Researcher: The target is a redoxin domain-containing protein from Chloroflexota: MATNSVQIGAPAPAFQLTALGSKRTISLEHCRNTALLLVFHDQNSVADVQAMQEAVRMRYPDASRLLTPSVVNMSAVPVFLRSVAEQVMQSAYAKAADAMPPGLDVADYVVILLDWDGAVSKRYNARKISNAPLLTLIDGAGIVRGVHQGGDLTTAALTMLEGVVPLAD

The starting nanobody, numbered sequentially like the target, is: QVQLQESGGGLVQSGGSLRLSCAASRNIDSSHTMGWYRQAPGNQRELVASITKDGVTNYVDSVKGRFTISRDIAENTVYLQMNSLNPEDTAVYYCKGYESILYVGIPYWGKGTQVTVSS

Computed backbone of the complex, before any changes:
């Protein structure tokens, strides 16, 4: 077993990652009092994950109460290609922002954390995520409240969030 | 740019059925997830149904058992079969897809098709 620190009721493993696009820093300390629904996934599940994140944001619209960051393991990208990969992803992020319906802010809906050396993915035991994204719910106090891996992401996410994050006012 | 075109909307009496189609121009299947959304006047656009690359379907509770999403990969088309329609289903229905570039999904929306359910 890679980690005893990803158990319901236990403190979540520490991490600090930078979001694509906004360049905001995301960490447990930076996000005190904000719940985090981390989604570990690969290229195969992008659309499924974004659809889930959209559904969650509709139910929980207050970004101060809940963020739904994607965590993507970039360790397979050679160091000399990281700048190119980031530029390509930044261009795609800008196109996604232009495609948002009026009144929606892409920075609130698309939070993608780049795990360049794969250390955060390893710490959270994000294995075999091809077609089976891993959800980890962390409350505002940094405690793991739910874990799910597999399909039915939207149902799993909404089920885990109930009773952990206050409903929209 | 990839374009999505919905068709099959119209006026139908309560209890009736309609089949919506969403034809994509190219490469929309590379995003692997397609969905139907709807927007009634004065409301936000809401998810109705989605279908993943592996054929897993999701539905909002209000349409479960009445609506079926499906796809025809060879024709690059997604369908929404709507049965047992009621006036609350009246809305503009939008098809949505994604084009994935690395880990970023770029959403593409159709222009929408009106569905009106009369009493």
């Amino acid at each position: 077993m890679a980690t005893n620190s990803v158990q319901i009721g236990a403190p979540a493993p520490a991490f600090q990652l930078t979001a694509l696009g906004s360049k905001r820093t995301i960490s447990l300390e930076h996000c005190r009092n904000t719940a985090l629904l981390l989604v570990f996934h690969d290229q195969n599940s992008v659309a499924d994950v974004q659809a889930m994140q959209e559904a969650v944001r509709m139910r929980y619209p207050d970004a101060s109460r809940l963020l739904t960051p994607s965590v993507v393991n970039m360790s397979a990208v050679p160091v000399f290609l990281r700048s190119v990969a980031e530029q390509v992803m930044q261009s795609a992020y800008a196109k996604a922002a232009d495609a948002m319906p009026p009144g929606l802010d892409v920075a609130d809906y698309v939070v993608i954390l780049l795990d360049w050396d794969g250390a955060v993915s390893k710490r959270y035991n994000a294995r075999k995520i091809s077609n089976a994204p891993l959800l980890t719910l962390i409350d505002g106090a940094g405690i793991v409240r739910g874990v799910h891996q597999g399909g039915d992401l939207t149902t799993a996410a909404l089920t885990m969030l109930e009773g952990v994050v206050p409903l929209a006012d | 740019q990839v374009q999505l075109q919905e068709s099959g909307g119209g006026l139908v009496q309560s209890g009736g059925s309609l089949r919506l189609s969403c034809a994509a121009s190219r490469n929309i299947d590379s995003s692997h997830t397609m969905g139907w959304y709807r927007q009634a006047p004065g409301n936000q656009r809401e998810l109705v149904a989605s279908i993943t690359k592996d054929g897993v379907t999701n539905y909002v509770d209000s349409v479960k058992g009445r609506f079926t999403i499906s796809r025809d990969i060879a024709e690059n088309t997604v369908y929404l079969q709507m049965n047992s329609l009621n006036p609350e289903d009246t809305a503009v229905y939008y098809c949505k897809g994604y084009e994935s570039i690395l880990y970023v999904g770029i959403p593409y929306w159709g222009k929408g098709t009106q569905v009106t359910v009369s009493s």

Modeller: Every structure and outcome here is a computed prediction rather than a laboratory measurement.

Researcher: The first variant changes the binder's H to N at position 32 in CDR1 and V to N at position 56 in CDR2. H32 has no stable contact, and V56 grazes the target's D152. Is it predicted to bind worse?

Modeller: No, better, so both substitutions are kept. N32 rests against the target's A47, while N56 still only grazes D152. The added contact may help, but either substitution could be responsible.

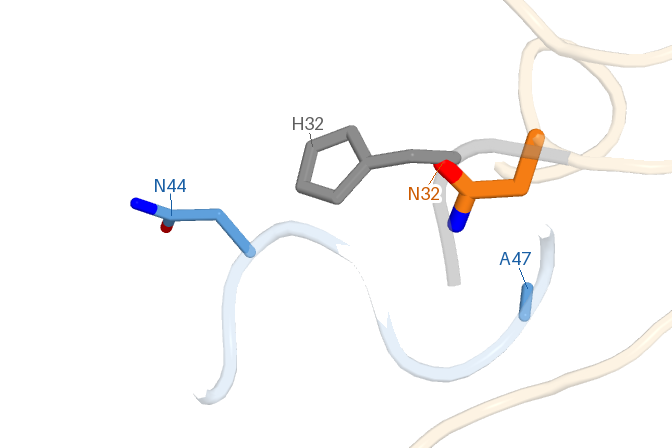
H to N at position 32 near target N44 and A47, with old side chains gray, new ones orange and target residues blue. Only one of the repeated predictions is pictured each time, with dashes for its possible hydrogen bonds; some don't hold up in repeat predictions, and the text doesn't count them.

Researcher: In CDR3, take Y to I at position 103 and P to N at position 107. Y103 lies against target D42, Q43, V72 and M74, and P107 against A96 and A99. Does this strengthen predicted binding?

Modeller: No, it gets weaker than in the best design so far. I103 touches target Q43, V72, M89 and I112, and N107 hydrogen-bonds to Q50. The binder shifts, losing hydrogen bonds to target D48 and N44. The aromatic ring or the rigid proline may help hold it in position.

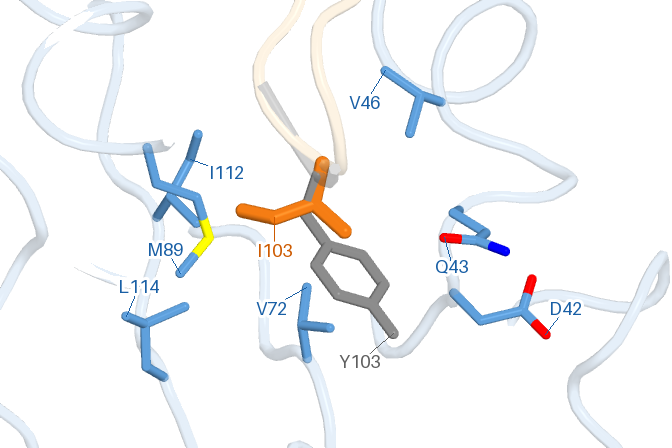
Y to I at position 103, with target Q43, V72, M89 and I112.

Researcher: What about T to K at position 52 and I to L at position 101? T52 brushes target D48, and I101 touches A92. Is this modelled to bind more tightly than the best design so far?

Modeller: No, less tightly. K52 forms a salt bridge with target D48, and L101 adds V88, but binder K53 loses its hydrogen bond to the target's N44 backbone. The long lysine may disturb its neighbour, though the leucine could also be costly.

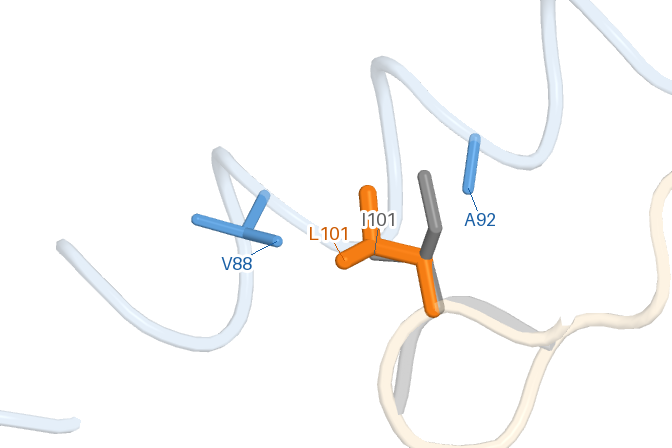
I to L at position 101, with target V88 and A92.

Researcher: Take N to Y at position 58 and G to A at position 105. N58 touches target T154, and the G105 backbone hydrogen-bonds to Q50. True or false: this is predicted to outperform the best design so far.

Modeller: True, by a wide margin, and both are carried forward. Y58 covers target T154 and L158. A105 keeps the backbone bond and nestles against V46, A47 and Q50 on a target helix. Both probably bury more nonpolar surface, and alanine may also steady the loop.

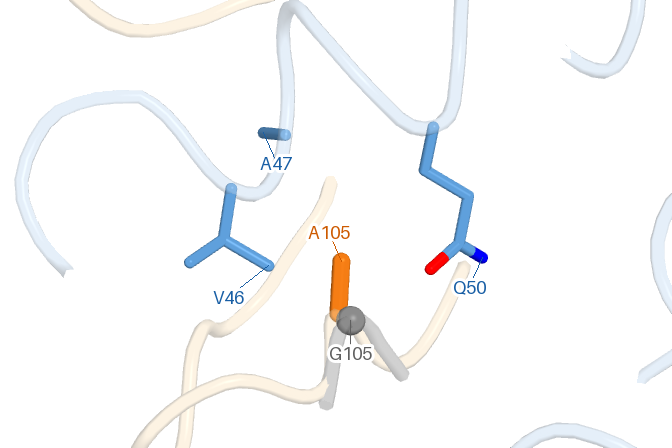
G to A at position 105, with target V46, A47 and Q50.

Researcher: Now T to S at position 52 and S to T at position 100. T52 here rests on target D48, while S100 skims V46 and A47. Is this expected to bind worse?

Modeller: No, better, making it the best design so far. S52 only brushes target D48, T100 settles against V46, and binder K53 gains a hydrogen bond to N131. Threonine's extra methyl plausibly suits the valine, while serine may give K53 room.

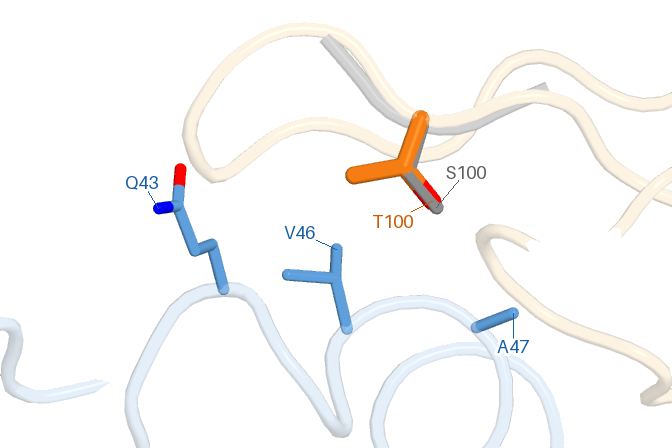
S to T at position 100, with target Q43, V46 and A47.

Researcher: Consider Y to F at position 103 and P to L at position 107. Y103 contacts target D42, Q43, V72, M74 and M89, and P107 spans A96, A99 and M100. Does modelled binding strengthen?

Modeller: No, it weakens. F103 keeps the same partners, but L107 retains only target A99, and binder Y37 loses its hydrogen bond to E54. That suggests proline fits this helix end better, although the missing tyrosine hydroxyl could matter too.

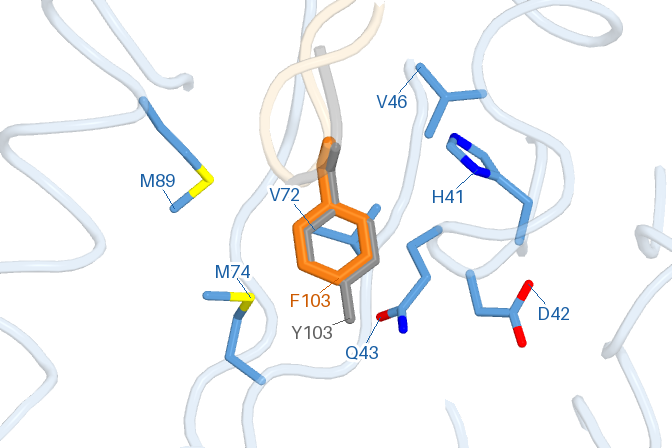
Y to F at position 103, with target D42, Q43, V72, M74 and M89.

Researcher: And T to M at position 100 with I to W at position 106? T100 meets target V46, and I106 lies along A92, K95 and A96. Is predicted binding tighter than in the best design so far?

Modeller: No, far less tight. M100 finds no stable partner, W106 keeps only target A92, and binder A105 loses its backbone bond to Q50. The larger side chains probably keep CDR3 from seating closely.

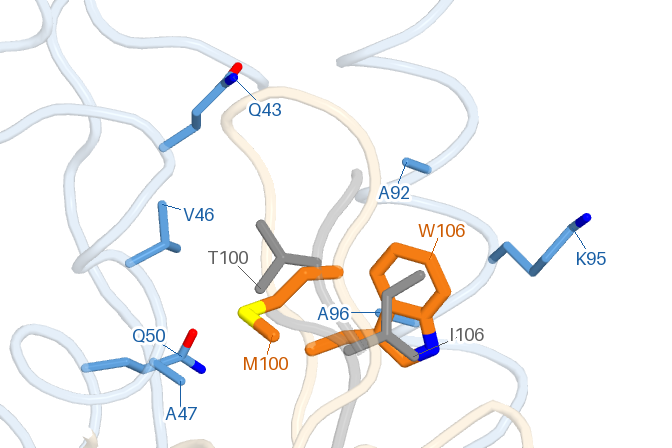
I to W at position 106 and T to M at position 100, with target V46, Q50, A92, K95 and A96.

Researcher: Take Y to G at position 58 and L to F at position 102. Y58 covers target T154 and L158, and L102 touches A85, V88 and M89. True or false: this would outperform the best design so far in the predictions.

Modeller: False, it would underperform. G58 makes no lasting contact, and F102 keeps target M89 but trades A85 and V88 for Q43 and M74. Both changes give up nonpolar helix contacts, so either may contribute.

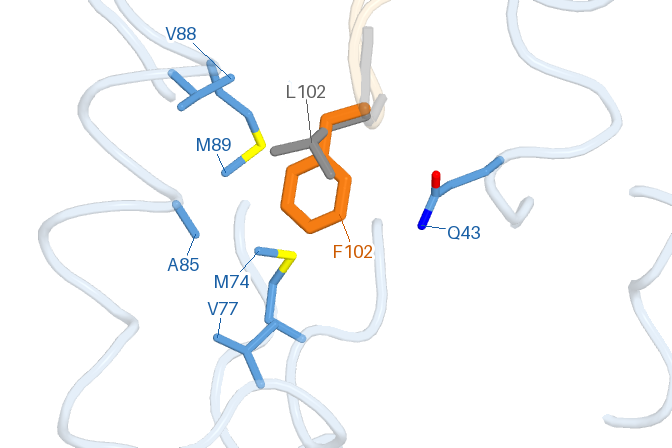
L to F at position 102, with target Q43, M74, A85, V88 and M89.

Researcher: Suppose we use T to G at position 100 and I to D at position 106, giving up the side chains against target V46 and against A92, K95 and A96. Is computed binding worse?

Modeller: Yes, much worse. G100 hardly reaches target V46. D106 forms a salt bridge with K95 but leaves the alanines, and binder Y103 and V104 lose M74 and M89 respectively. An ion pair competing with water probably cannot repay the lost packing.

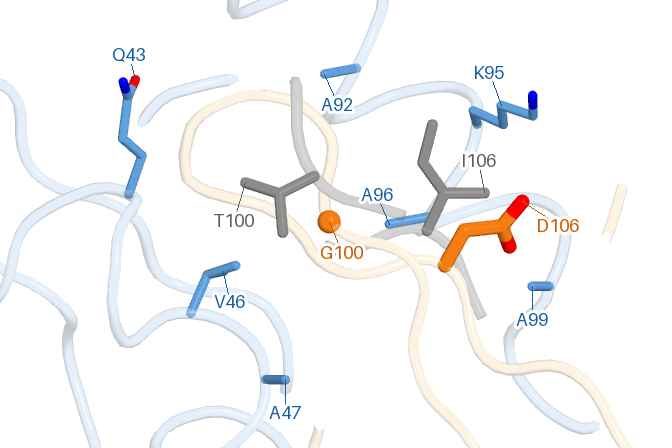
I to D at position 106 and T to G at position 100, with target V46, A92, K95 and A96.

Researcher: How about Y to H at position 58, facing target T154 and L158, and L to V at position 102, facing A85, V88 and M89? Does predicted binding strengthen?

Modeller: No, it gets weaker. H58 keeps only target T154, and V102 only M89. These smaller side chains appear too short to span their patches.

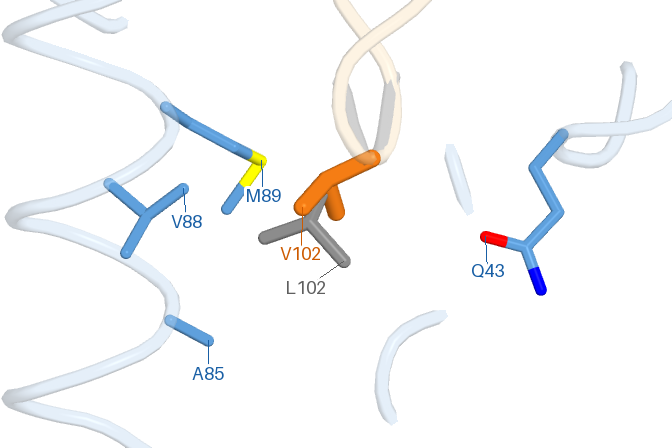
L to V at position 102, with target A85, V88 and M89.

Researcher: Next, L to N at position 102 and V to T at position 104. L102 sits on target A85, V88 and M89, and V104 on M89, A92 and Y93. Is this expected to bind more tightly than the best design so far?

Modeller: No, much less tightly. N102 just skims target Q43 and V88, and T104 retains only A92. The shapes are similar, so polarity is the likely problem: this greasy helix face offers little to replace the water around an amide or hydroxyl.

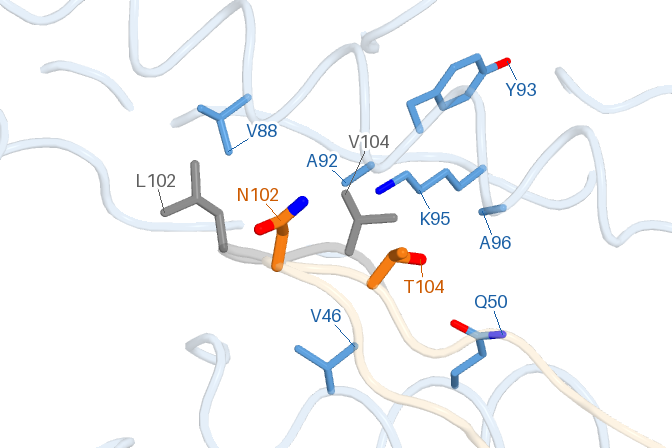
V to T at position 104 and L to N at position 102, with target V88, A92 and Y93.

Researcher: Take Y to N at position 98 and Y to G at position 103. Y98 touches target A47, and Y103 sits among D42, Q43, V72, M74 and M89. True or false: this is modelled to outperform the best design so far.

Modeller: False, it falls far short. N98 still touches target A47, but G103 has only glancing contacts. Emptying the space that the Y103 ring fills is probably the larger cost, though the substitutions are not separated.

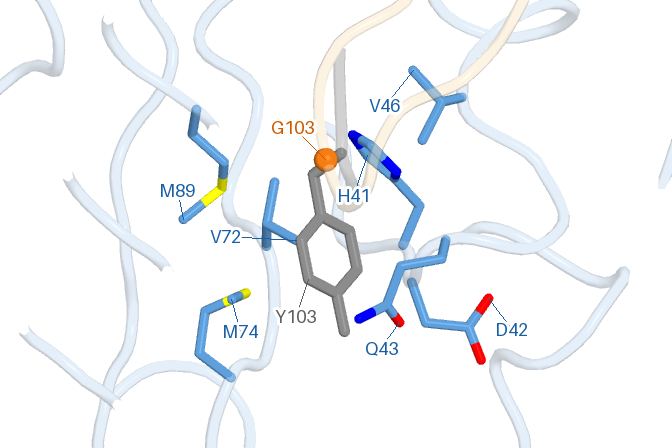
Y to G at position 103, with target D42, Q43, V72, M74 and M89.

Researcher: Consider Y to H at position 103, in that same pocket, with I to D at position 106, along target A92, K95 and A96. Is predicted binding worse?

Modeller: Yes, worse. H103 keeps tyrosine's partners and D106 again pairs with target K95, but binder A105 loses its hold on V46, A47 and Q50. Both variants with D106 fall behind, which suggests this position prefers a nonpolar side chain.

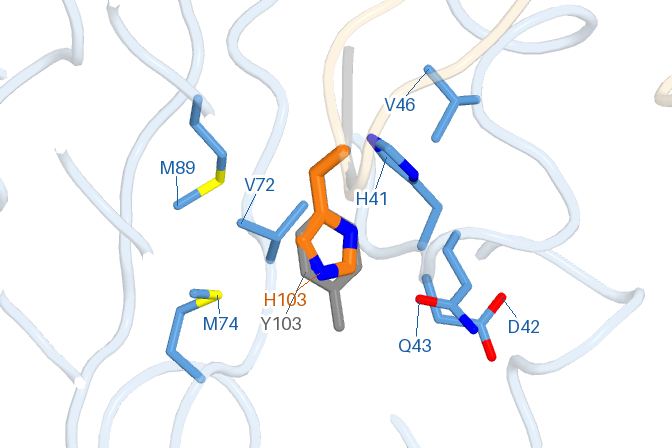
Y to H at position 103, with target D42, Q43, V72, M74 and M89.

Researcher: What of I to K at position 101 and A to K at position 105? I101 touches target A92, and A105 fits against V46, A47 and Q50. Does computed binding strengthen?

Modeller: No, it weakens greatly. K101 reaches target V88 and A92, while K105 loses A47 and the backbone bond to Q50. Binder T33 also loses its hydrogen bonds to D48. Neither lysine finds an acidic partner, and position 105 probably lacks room for one so long.

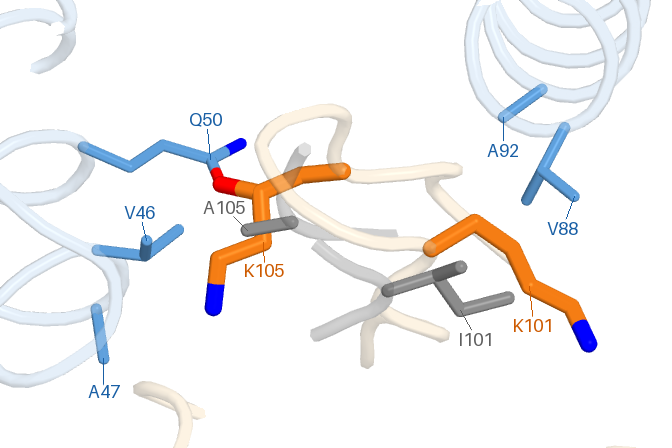
A to K at position 105 and I to K at position 101, with target V46, A47, Q50, V88 and A92.

Researcher: Take Y to V at position 98 and I to L at position 101, which touch target A47 and A92 respectively. Is predicted binding tighter than in the best design so far?

Modeller: No, less tight. V98 keeps target A47 and L101 adds V88, yet binder A105 slips off V46 and A47. The substituted residues' own contacts don't explain this, so a change in loop shape may be involved.

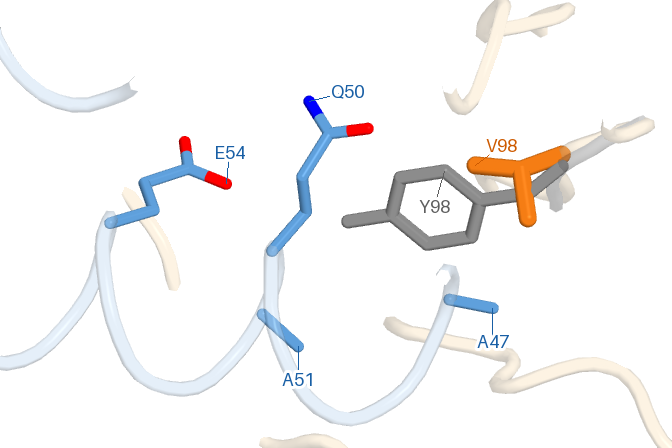
Y to V at position 98, with target A47, Q50, A51 and E54.

Researcher: Which design comes out best overall?

Modeller: The one carrying N32, S52, N56, Y58, T100 and A105, predicted to bind far better than the starting nanobody: QVQLQESGGGLVQSGGSLRLSCAASRNIDSSNTMGWYRQAPGNQRELVASISKDGNTYYVDSVKGRFTISRDIAENTVYLQMNSLNPEDTAVYYCKGYETILYVAIPYWGKGTQVTVSS

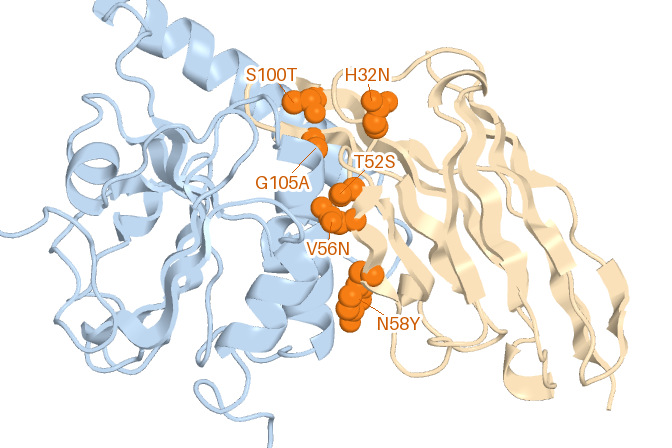
The final complex, target pale blue and binder pale orange, with side chains that differ from the start as orange spheres.

Researcher: What does this target want from a binder?

Modeller: The predictions favor a closely fitted, largely nonpolar CDR3, though paired substitutions leave individual preferences as inferences. The binder's I101, L102, V104, I106 and P107 follow the target helix from A85 to A99, while Y103 fills the pocket by V72, M74 and M89. Compact T100 and A105 suit the helix beginning at target V46. In CDR2, the favored combination is a small S52 and a Y58 long enough to reach target L158.

Polar contacts accompany this packing: binder T33 with target D48, K53 with N44 and N131, and Y37 and K96 with E54, although these binder residues are never varied. The predictions argue against bulk at positions 100, 105 and 106, polar groups at 102 and 104, removing the tyrosines at 58, 98 and 103 or the proline at 107, and trading close packing for a salt bridge.